How does a protein take hold of a surface that is part grease and part charge? Our target, an aryl carrier domain-containing protein from Mycobacteriales, presents a largely helical site where aromatic and aliphatic side chains lie among serines and acidic residues. A binder has to cover the oily parts while leaving the polar groups with partners or with water. Ours is a nanobody, with each chain numbered sequentially and no antibody numbering scheme applied. All the structures and binding effects here are computed, and none has been tested by experiment.

Here is the target sequence: MTASQPDSLTVERIRADIAAALDCSVGDLTRQVVLLDCGLDSMRLVMLVEDWRAAGFDVDFFRLSELSTLGEWEDELASLQG

And here is the starting nanobody: DVQLVESGGGVVQPGGSLRLSCVASGYSIDDLIMGWYRQAPGKEREKVAHILFDIMIEYADSAKGRFTISRDESKNTVYLQMNSLRPEDTAAYYCRARRLLSPIVYWGQGTLVTVSS

Predicted complex (target, then binder):
């Protein structure tokens, strides 16, 4: 296991936060999940992004809002940390 | 499907102001990333501003400080207030709606803004 930095926005954290927002099991989330089909709406998206920004991550809301799948989100969020 | 109708374009002198309107139908603007784009003759279409709710707003550098995007939910309408207009702002202005978390994009037919003396 490559240890994540403290305060890193890891895949594990991303999935945990999304599962909490959608009130679903993290085990139901895979890269192929289409987020809109799982009930992610505009208000939940805003809240997720605001929470991640409050934690110090430079999340591009409008860029994320263009992406359909969890895998696309994970790739985008990883690229922003680098 | 989403239908977008722009209005408010016209001819104005440098330093003047215009307010563009975009009425959306078919979807609530609370469920869409609404925005304005523009295209000058011979140039690529470029972003001017995006809005979701009254919370998430972004502007292109060329618009910051001079243009304001806003909305009226009760009319399902988005506005672009353009102040301190310059000749380089001359373009067709297009309303754009994107469905959240989707590649699906809708465009209006555009409204022409001409800034000349």
């Amino acid at each position: 296991m490559t240890a994540s930095q403290p305060d890193s926005l890891t895949v594990e954290r991303i999935r945990a936060d999304i599962a909490a927002a959608l009130d679903c099991s993290v085990g139901d989330l895979t890269r192929q999940v289409v987020l809109l089909d799982c009930g992610l709406d505009s208000m939940r998206l805003v809240m997720l992004v605001e929470d991640w920004r409050a934690a110090g991550f430079d999340v591009d809301f409008f860029r994320l809002s263009e992406l359909s799948t969890l895998g696309e989100w994970e790739d985008e969020l990883a690229s922003l940390q680098g | 499907d989403v239908q977008l109708v722009e209005s408010g374009g016209g001819v104005v002198q440098p330093g003047g102001s215009l307010r563009l309107s975009c009425v959306a139908s078919g979807y609530s603007i609370d469920d869409l990333i609404m925005g304005w784009y523009r295209q000058a003759p011979g140039k690529e279409r470029e972003k001017v501003a995006h809005i979701l709710f009254d919370i998430m707003i972004e502007y292109a550098d060329s618009a910051k400080g001079r243009f304001t995007i806003s909305r009226d939910e009760s009319k399902n309408t988005v506005y672009l207030q353009m102040n301190s207009l310059r000749p380089e702002d001359t373009a067709a202005y297009y309303c754009r709606a994107r469905r959240l978390l989707s590649p699906i994009v809708y465009w209006g037919q555009g409204t022409l803004v001409t800034v000349s003396s």

We compare each mutant with the parent sequence, meaning the best design so far. Replacements are always in the binder, and the residues they touch belong to the target.

## Mutant 1: positions 96 and 100

We begin in CDR3 with R96->K + L100->I. R96 has no consistent contact with the target, while L100 rests against D41, S42 and L45. Predicted binding is essentially unchanged, and we keep the parent sequence. K96 also stays out of contact, and I100 meets the same residues as the leucine. Both replacements preserve charge and approximate size, which probably explains the tolerance.

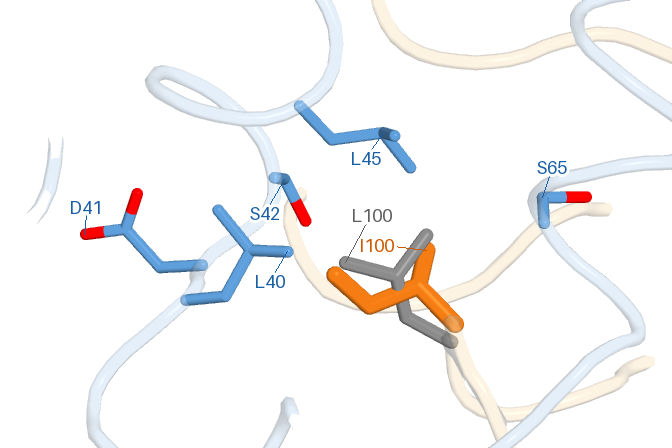
L100->I near the target's D41, S42 and L45, with the old side chain gray, the new one orange and target residues blue. Only one of the repeated predictions is pictured each time, with dashes for its possible hydrogen bonds; only those that persist from model to model count as bonds in the text.

## Mutant 2: position 53

In CDR2, F53 lies across the target's S42, M43 and V46, and F53->Y adds a hydroxyl to its ring. The result is a predicted loss, so phenylalanine stays. The tyrosine forms a hydrogen bond to S42 and still touches M43, but leaves V46. Presumably the new bond does not repay the cost of fitting a longer, more polar side chain here.

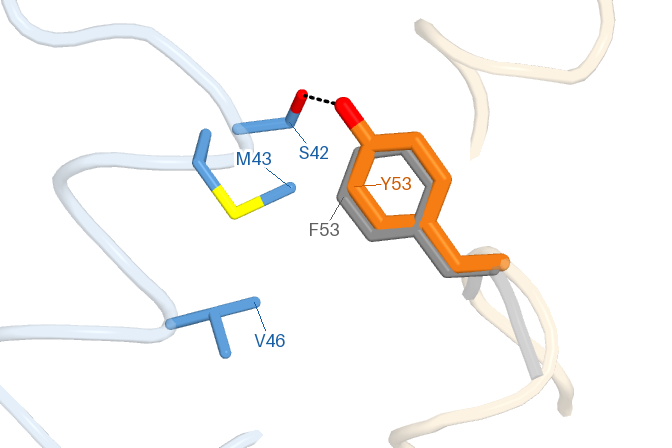
F53->Y with the target's S42, M43 and V46.

## Mutant 3: position 52

Next door, L52 sits between the target's S42 and F61. L52->Y is predicted to impair binding severely, and is dropped. The tyrosine touches F61 and F62 but gives up S42. Meanwhile the binder's D30 loses its backbone hydrogen bond to S42, and its I33 comes away from F61 and S65. The ring seems too large for this space, and may push the neighboring CDR1 out of position.

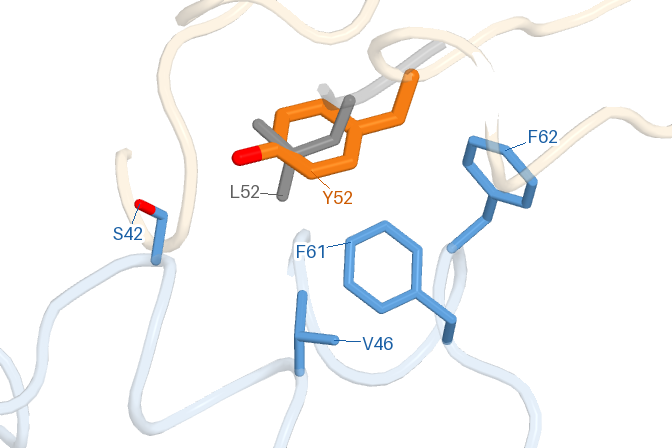
L52->Y among the target's S42, V46, F61 and F62.

## Mutant 4: position 53

F53->L exchanges the ring lying on S42, M43 and V46 for a smaller, branched hydrocarbon. We get a predicted gain, and this mutant becomes the parent sequence. L53 keeps S42 and M43, and the binder's I55 now reaches M43 too, although I33 leaves F61. Notice that leucine, like tyrosine, gives up V46, so that contact cannot explain their opposite outcomes. More likely, a compact nonpolar side chain lets the loop settle around M43.

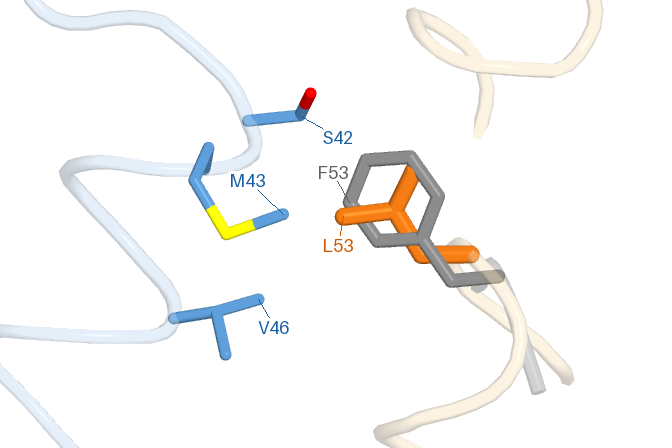
F53->L beside the target's S42, M43 and V46.

## Mutant 5: positions 56 and 98

Now consider M56->F + R98->K. M56, in CDR2, spreads over V46, V49, E50, F61 and F62, while R98, in CDR3, leans on E66. The predicted loss is large, and neither replacement is kept. F56 trades E50 for R53, and K98 adds a hydrogen bond to the backbone of S65. Elsewhere, the binder's L53 and I55 both lose M43, and L100 loses D41. A rigid ring may fit less well than flexible methionine, but we cannot divide the blame between the two replacements.

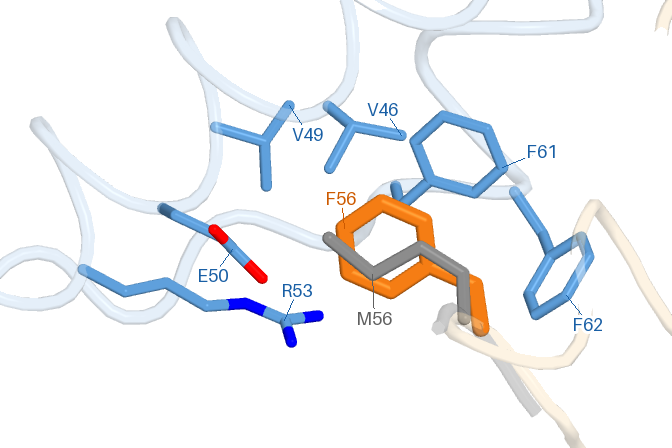
M56->F with the target's V46, V49, E50, R53, F61 and F62.

## Mutant 6: position 98

R98->N replaces the long, positive side chain against the target's E66 with a short, neutral amide. This is predicted to impair binding, and the parent sequence stands. N98 only grazes S65 and E66. The binder's R96 forms a salt bridge with E66 and I33 regains F61, but these apparently do not compensate. In this setting, asparagine seems too distant to engage the target.

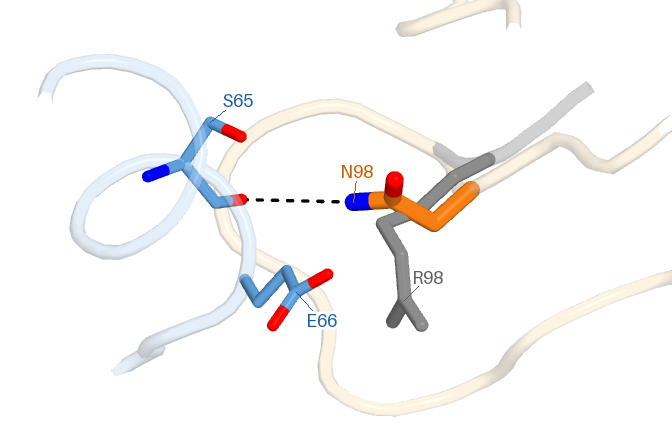
R98->N near the target's S65 and E66.

## Mutant 7: position 30

In CDR1, D30 makes a backbone hydrogen bond to the target's S42. Removing its charge with D30->N leaves predicted binding about where it was, so we keep the aspartate. N30 makes the same bond, as we might expect when the main chain does the work.

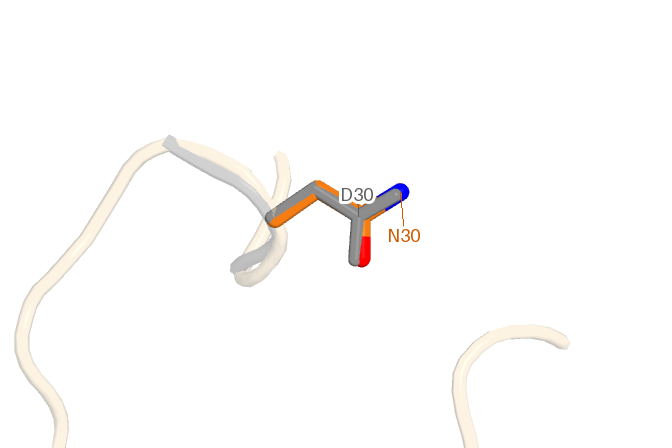
D30->N, with no target residue close enough to be drawn.

## Mutant 8: positions 33 and 98

Here we have I33->V + R98->N. In the parent sequence, I33 of CDR1 touches F62 and S65, and R98 still leans on E66. Together the replacements are predicted to improve binding, and both are carried forward.

V33 keeps F62 but withdraws from S65, and N98 now hydrogen-bonds to S65, including its backbone. The rest of the binder adjusts: L52 gains V46, R96 gains F62, E58 shifts from F62 to F61, M56 leaves F62, and L100 leaves L45. Since R98->N alone gives a predicted loss on the same parent, valine makes the difference when asparagine is present. Removing a methyl group plausibly lets S65 approach N98. We have not seen what valine does alone.

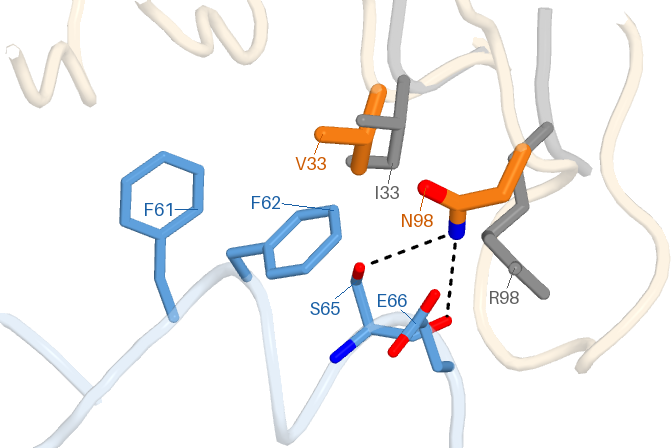
I33->V + R98->N with the target's F61, F62, S65 and E66.

## Mutant 9: position 105

Toward the end of CDR3, V105 just brushes the target's E66. V105->P brings a predicted gain and enters the parent sequence. The proline has no consistent target contact, though the binder's L100 recovers L45. The contacts explain little here. Proline restricts the backbone, so it may help hold the loop in a suitable shape.

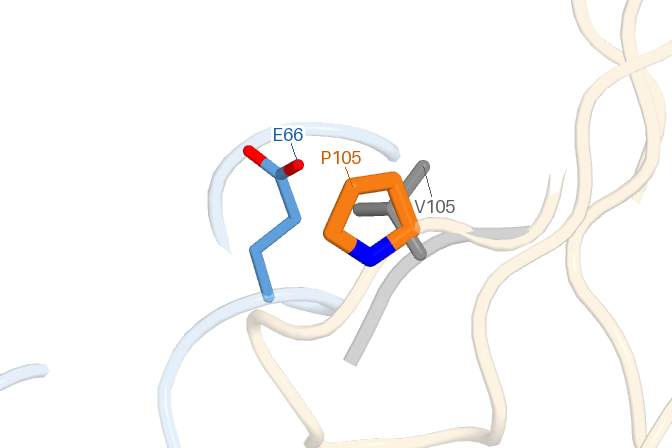
V105->P near the target's E66.

## Mutant 10: position 98

N98->S shortens the side chain that hydrogen-bonds to the target's S65. Predicted binding hardly moves, and asparagine stays. Yet S98 makes no lasting contact, and the binder's L101 loses its backbone hydrogen bond to S68. So the asparagine's bonds appear dispensable, and being small may matter more in this arrangement.

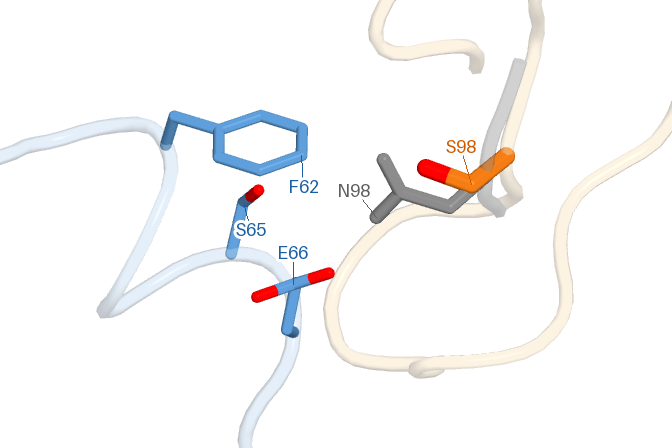
N98->S with the target's F62, S65 and E66.

## Mutant 11: position 57

I57, in CDR2, has only glancing contact with the target's F61. With I57->F we see no clear predicted change, and the parent sequence is retained. The phenylalanine is just as marginal, probably because this position gives its ring little access to the target.

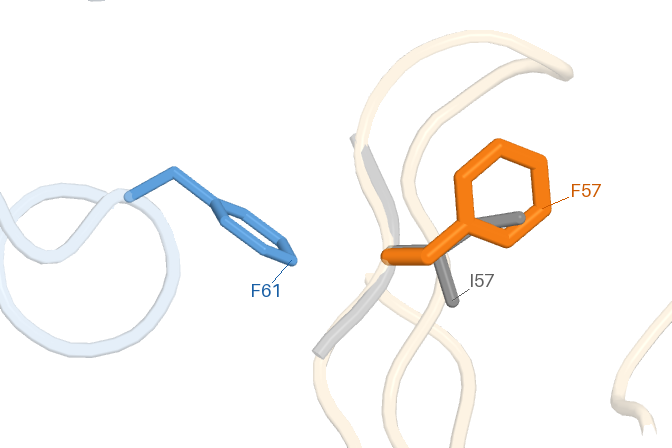
I57->F near the target's F61.

## Mutant 12: positions 51 and 100

I51->T + L100->P alters both CDR2 and CDR3. I51 skims F61, while L100 lies against D41, S42 and L45. The pair gives a large predicted loss and is set aside. T51 skims F62, and P100 only brushes L36, S42 and S65. The binder's D30 and L53 lose S42 and L52 loses V46, while M56 and E58 return to F62 and E58 forms a salt bridge with R53. Proline could remove useful packing and distort the loop, but a polar residue at 51 could also unsettle the nanobody, and neither is tested alone.

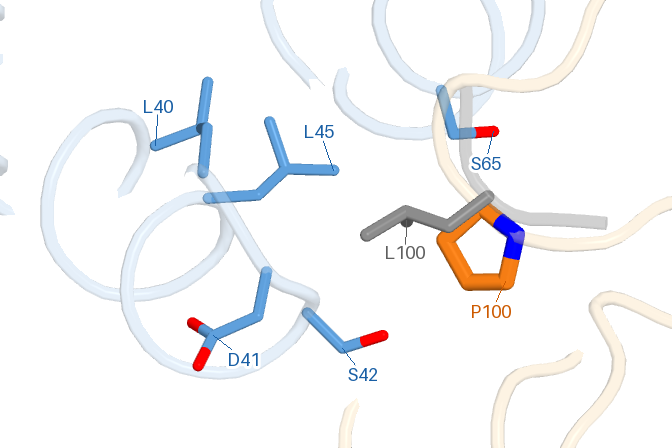
L100->P among the target's L40, D41, S42, L45 and S65.

## Mutant 13: position 103

P103, in CDR3, lightly touches the target's E66 and S68. P103->Y is about neutral for predicted binding, so proline remains. Y103 rests on E66 and forms a main-chain hydrogen bond with it, while the binder's L101 loses its bond to S68. The changes may simply offset each other.

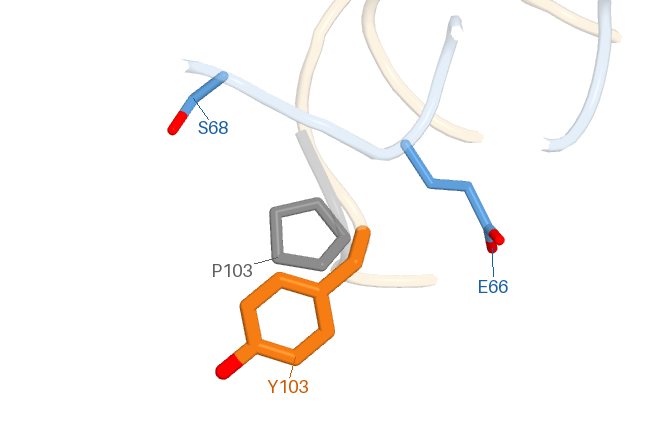
P103->Y beside the target's E66 and S68.

## Mutant 14: position 98

N98->Q lengthens the amide bonded to the target's S65 by one methylene. A steep predicted loss follows, and we keep asparagine. Q98 still bonds to the backbone of S65 and also touches E66, but the binder's S102 loses its main-chain bond with S65. L52 leaves V46 and R96 leaves F62, while M56 and E58 return to F62. With serine tolerated and glutamine not, the likely problem is length: in this parent, the longer side chain seems to shift the whole interface.

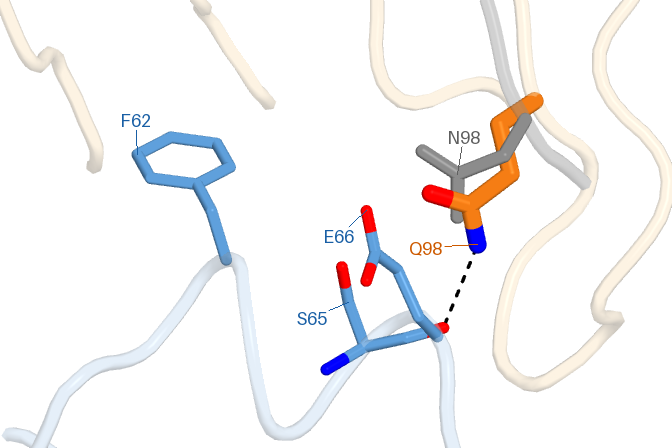
N98->Q with the target's F62, S65 and E66.

## Mutant 15: position 50

H50, in CDR2, sits against the target's F61 and F62. H50->D is predicted to impair binding greatly, and is discarded. D50 keeps only F62. Again the binder's L52 leaves V46 and R96 leaves F62, and N98 loses its bond to the S65 backbone. A carboxylate is costly to strip of water and offers little to aromatic rings, so it is probably a poor substitute here, especially on an acidic target.

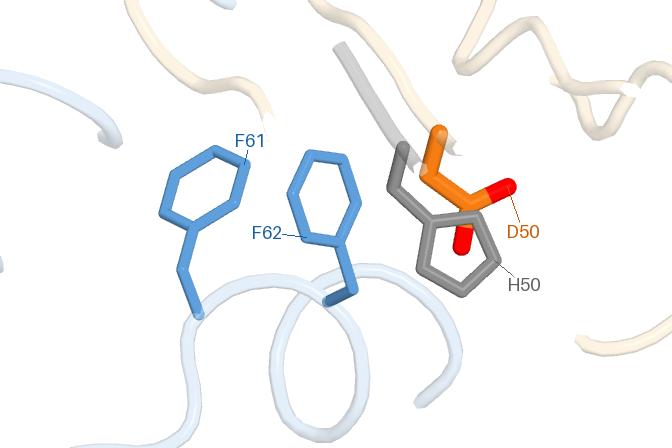
H50->D against the target's F61 and F62.

## Mutant 16: position 102

S102, in CDR3, forms a main-chain hydrogen bond with the target's S65. S102->N makes no appreciable difference to predicted binding and is not adopted. The bond survives, while the binder's P103 gains E66 and L100 loses L45. As at position 30, a backbone interaction seems to tolerate a modest change of side chain.

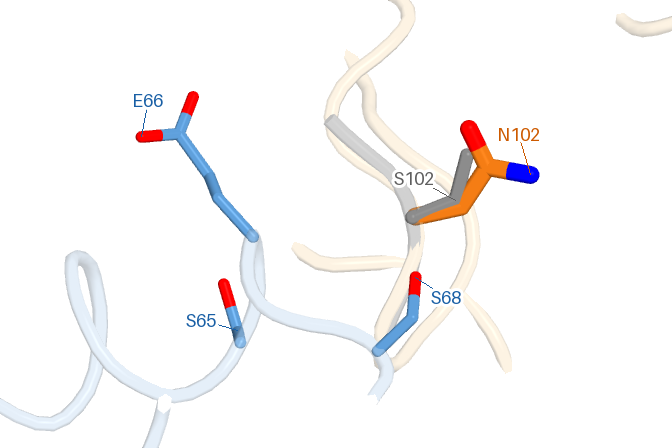
S102->N near the target's S65, E66 and S68.

## Mutant 17: position 51

I51->M changes the CDR2 residue that skims the target's F61. Predicted binding stays level, and the parent sequence is unchanged. Methionine touches F61 just as lightly, suggesting that either hydrophobic side chain will serve here.

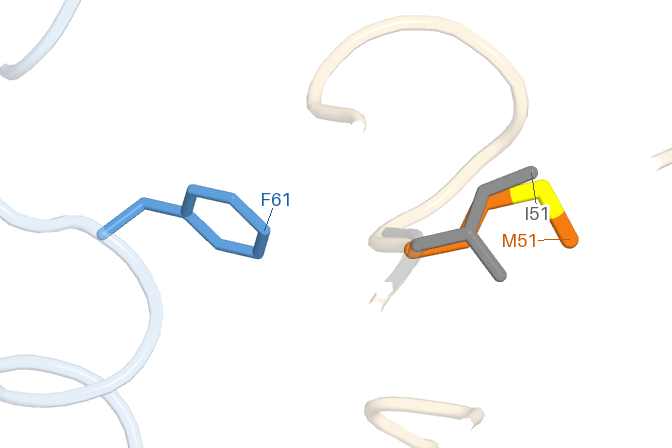
I51->M near the target's F61.

## What this target wants

The best design is mutant 9, which carries I33->V + F53->L + R98->N + V105->P. It shows a large predicted gain over the start, and its interface is modeled with confidence.

Here is its sequence: DVQLVESGGGVVQPGGSLRLSCVASGYSIDDLVMGWYRQAPGKEREKVAHILLDIMIEYADSAKGRFTISRDESKNTVYLQMNSLRPEDTAAYYCRANRLLSPIPYWGQGTLVTVSS

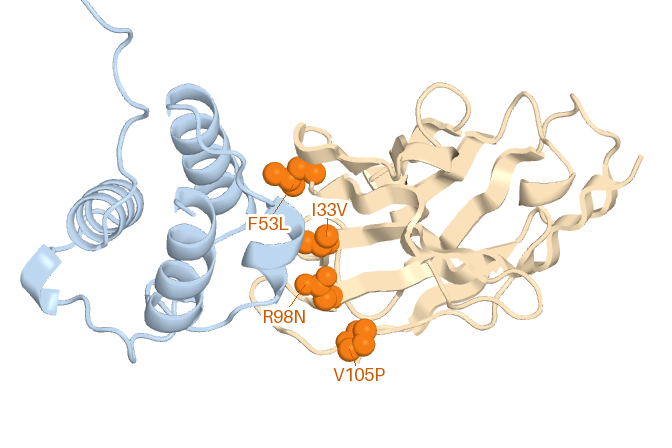
The final complex, with the target pale blue, the binder pale orange and the side chains that differ from the start as orange spheres.

The predictions favor moderately sized, mostly nonpolar side chains over the target's M43, V46, V49, F61 and F62. The binder's L52, L53, I55 and M56 supply much of that cover, with V33 and the ring of H50 against the phenylalanines. In CDR3, leucine or isoleucine at 100 fits against D41, S42 and L45, while L101 meets L35, L36, L40 and W73.

The polar contacts rely largely on backbone hydrogen bonds, from the binder's D30 to S42 and from L101 and S102 to S65, with a salt bridge between R96 and the target's E66. The models favor a short polar residue at 98 paired with valine at 33, and proline at 105.

They disfavor tyrosine at 52 or 53, aspartate at 50 and glutamine at 98. Phenylalanine at 56 and proline at 100 are suspect, though each appears only alongside another replacement. Above all, the predictions favor side chains that fit without displacing their neighbors, and an added hydrogen bond alone does not promise a gain.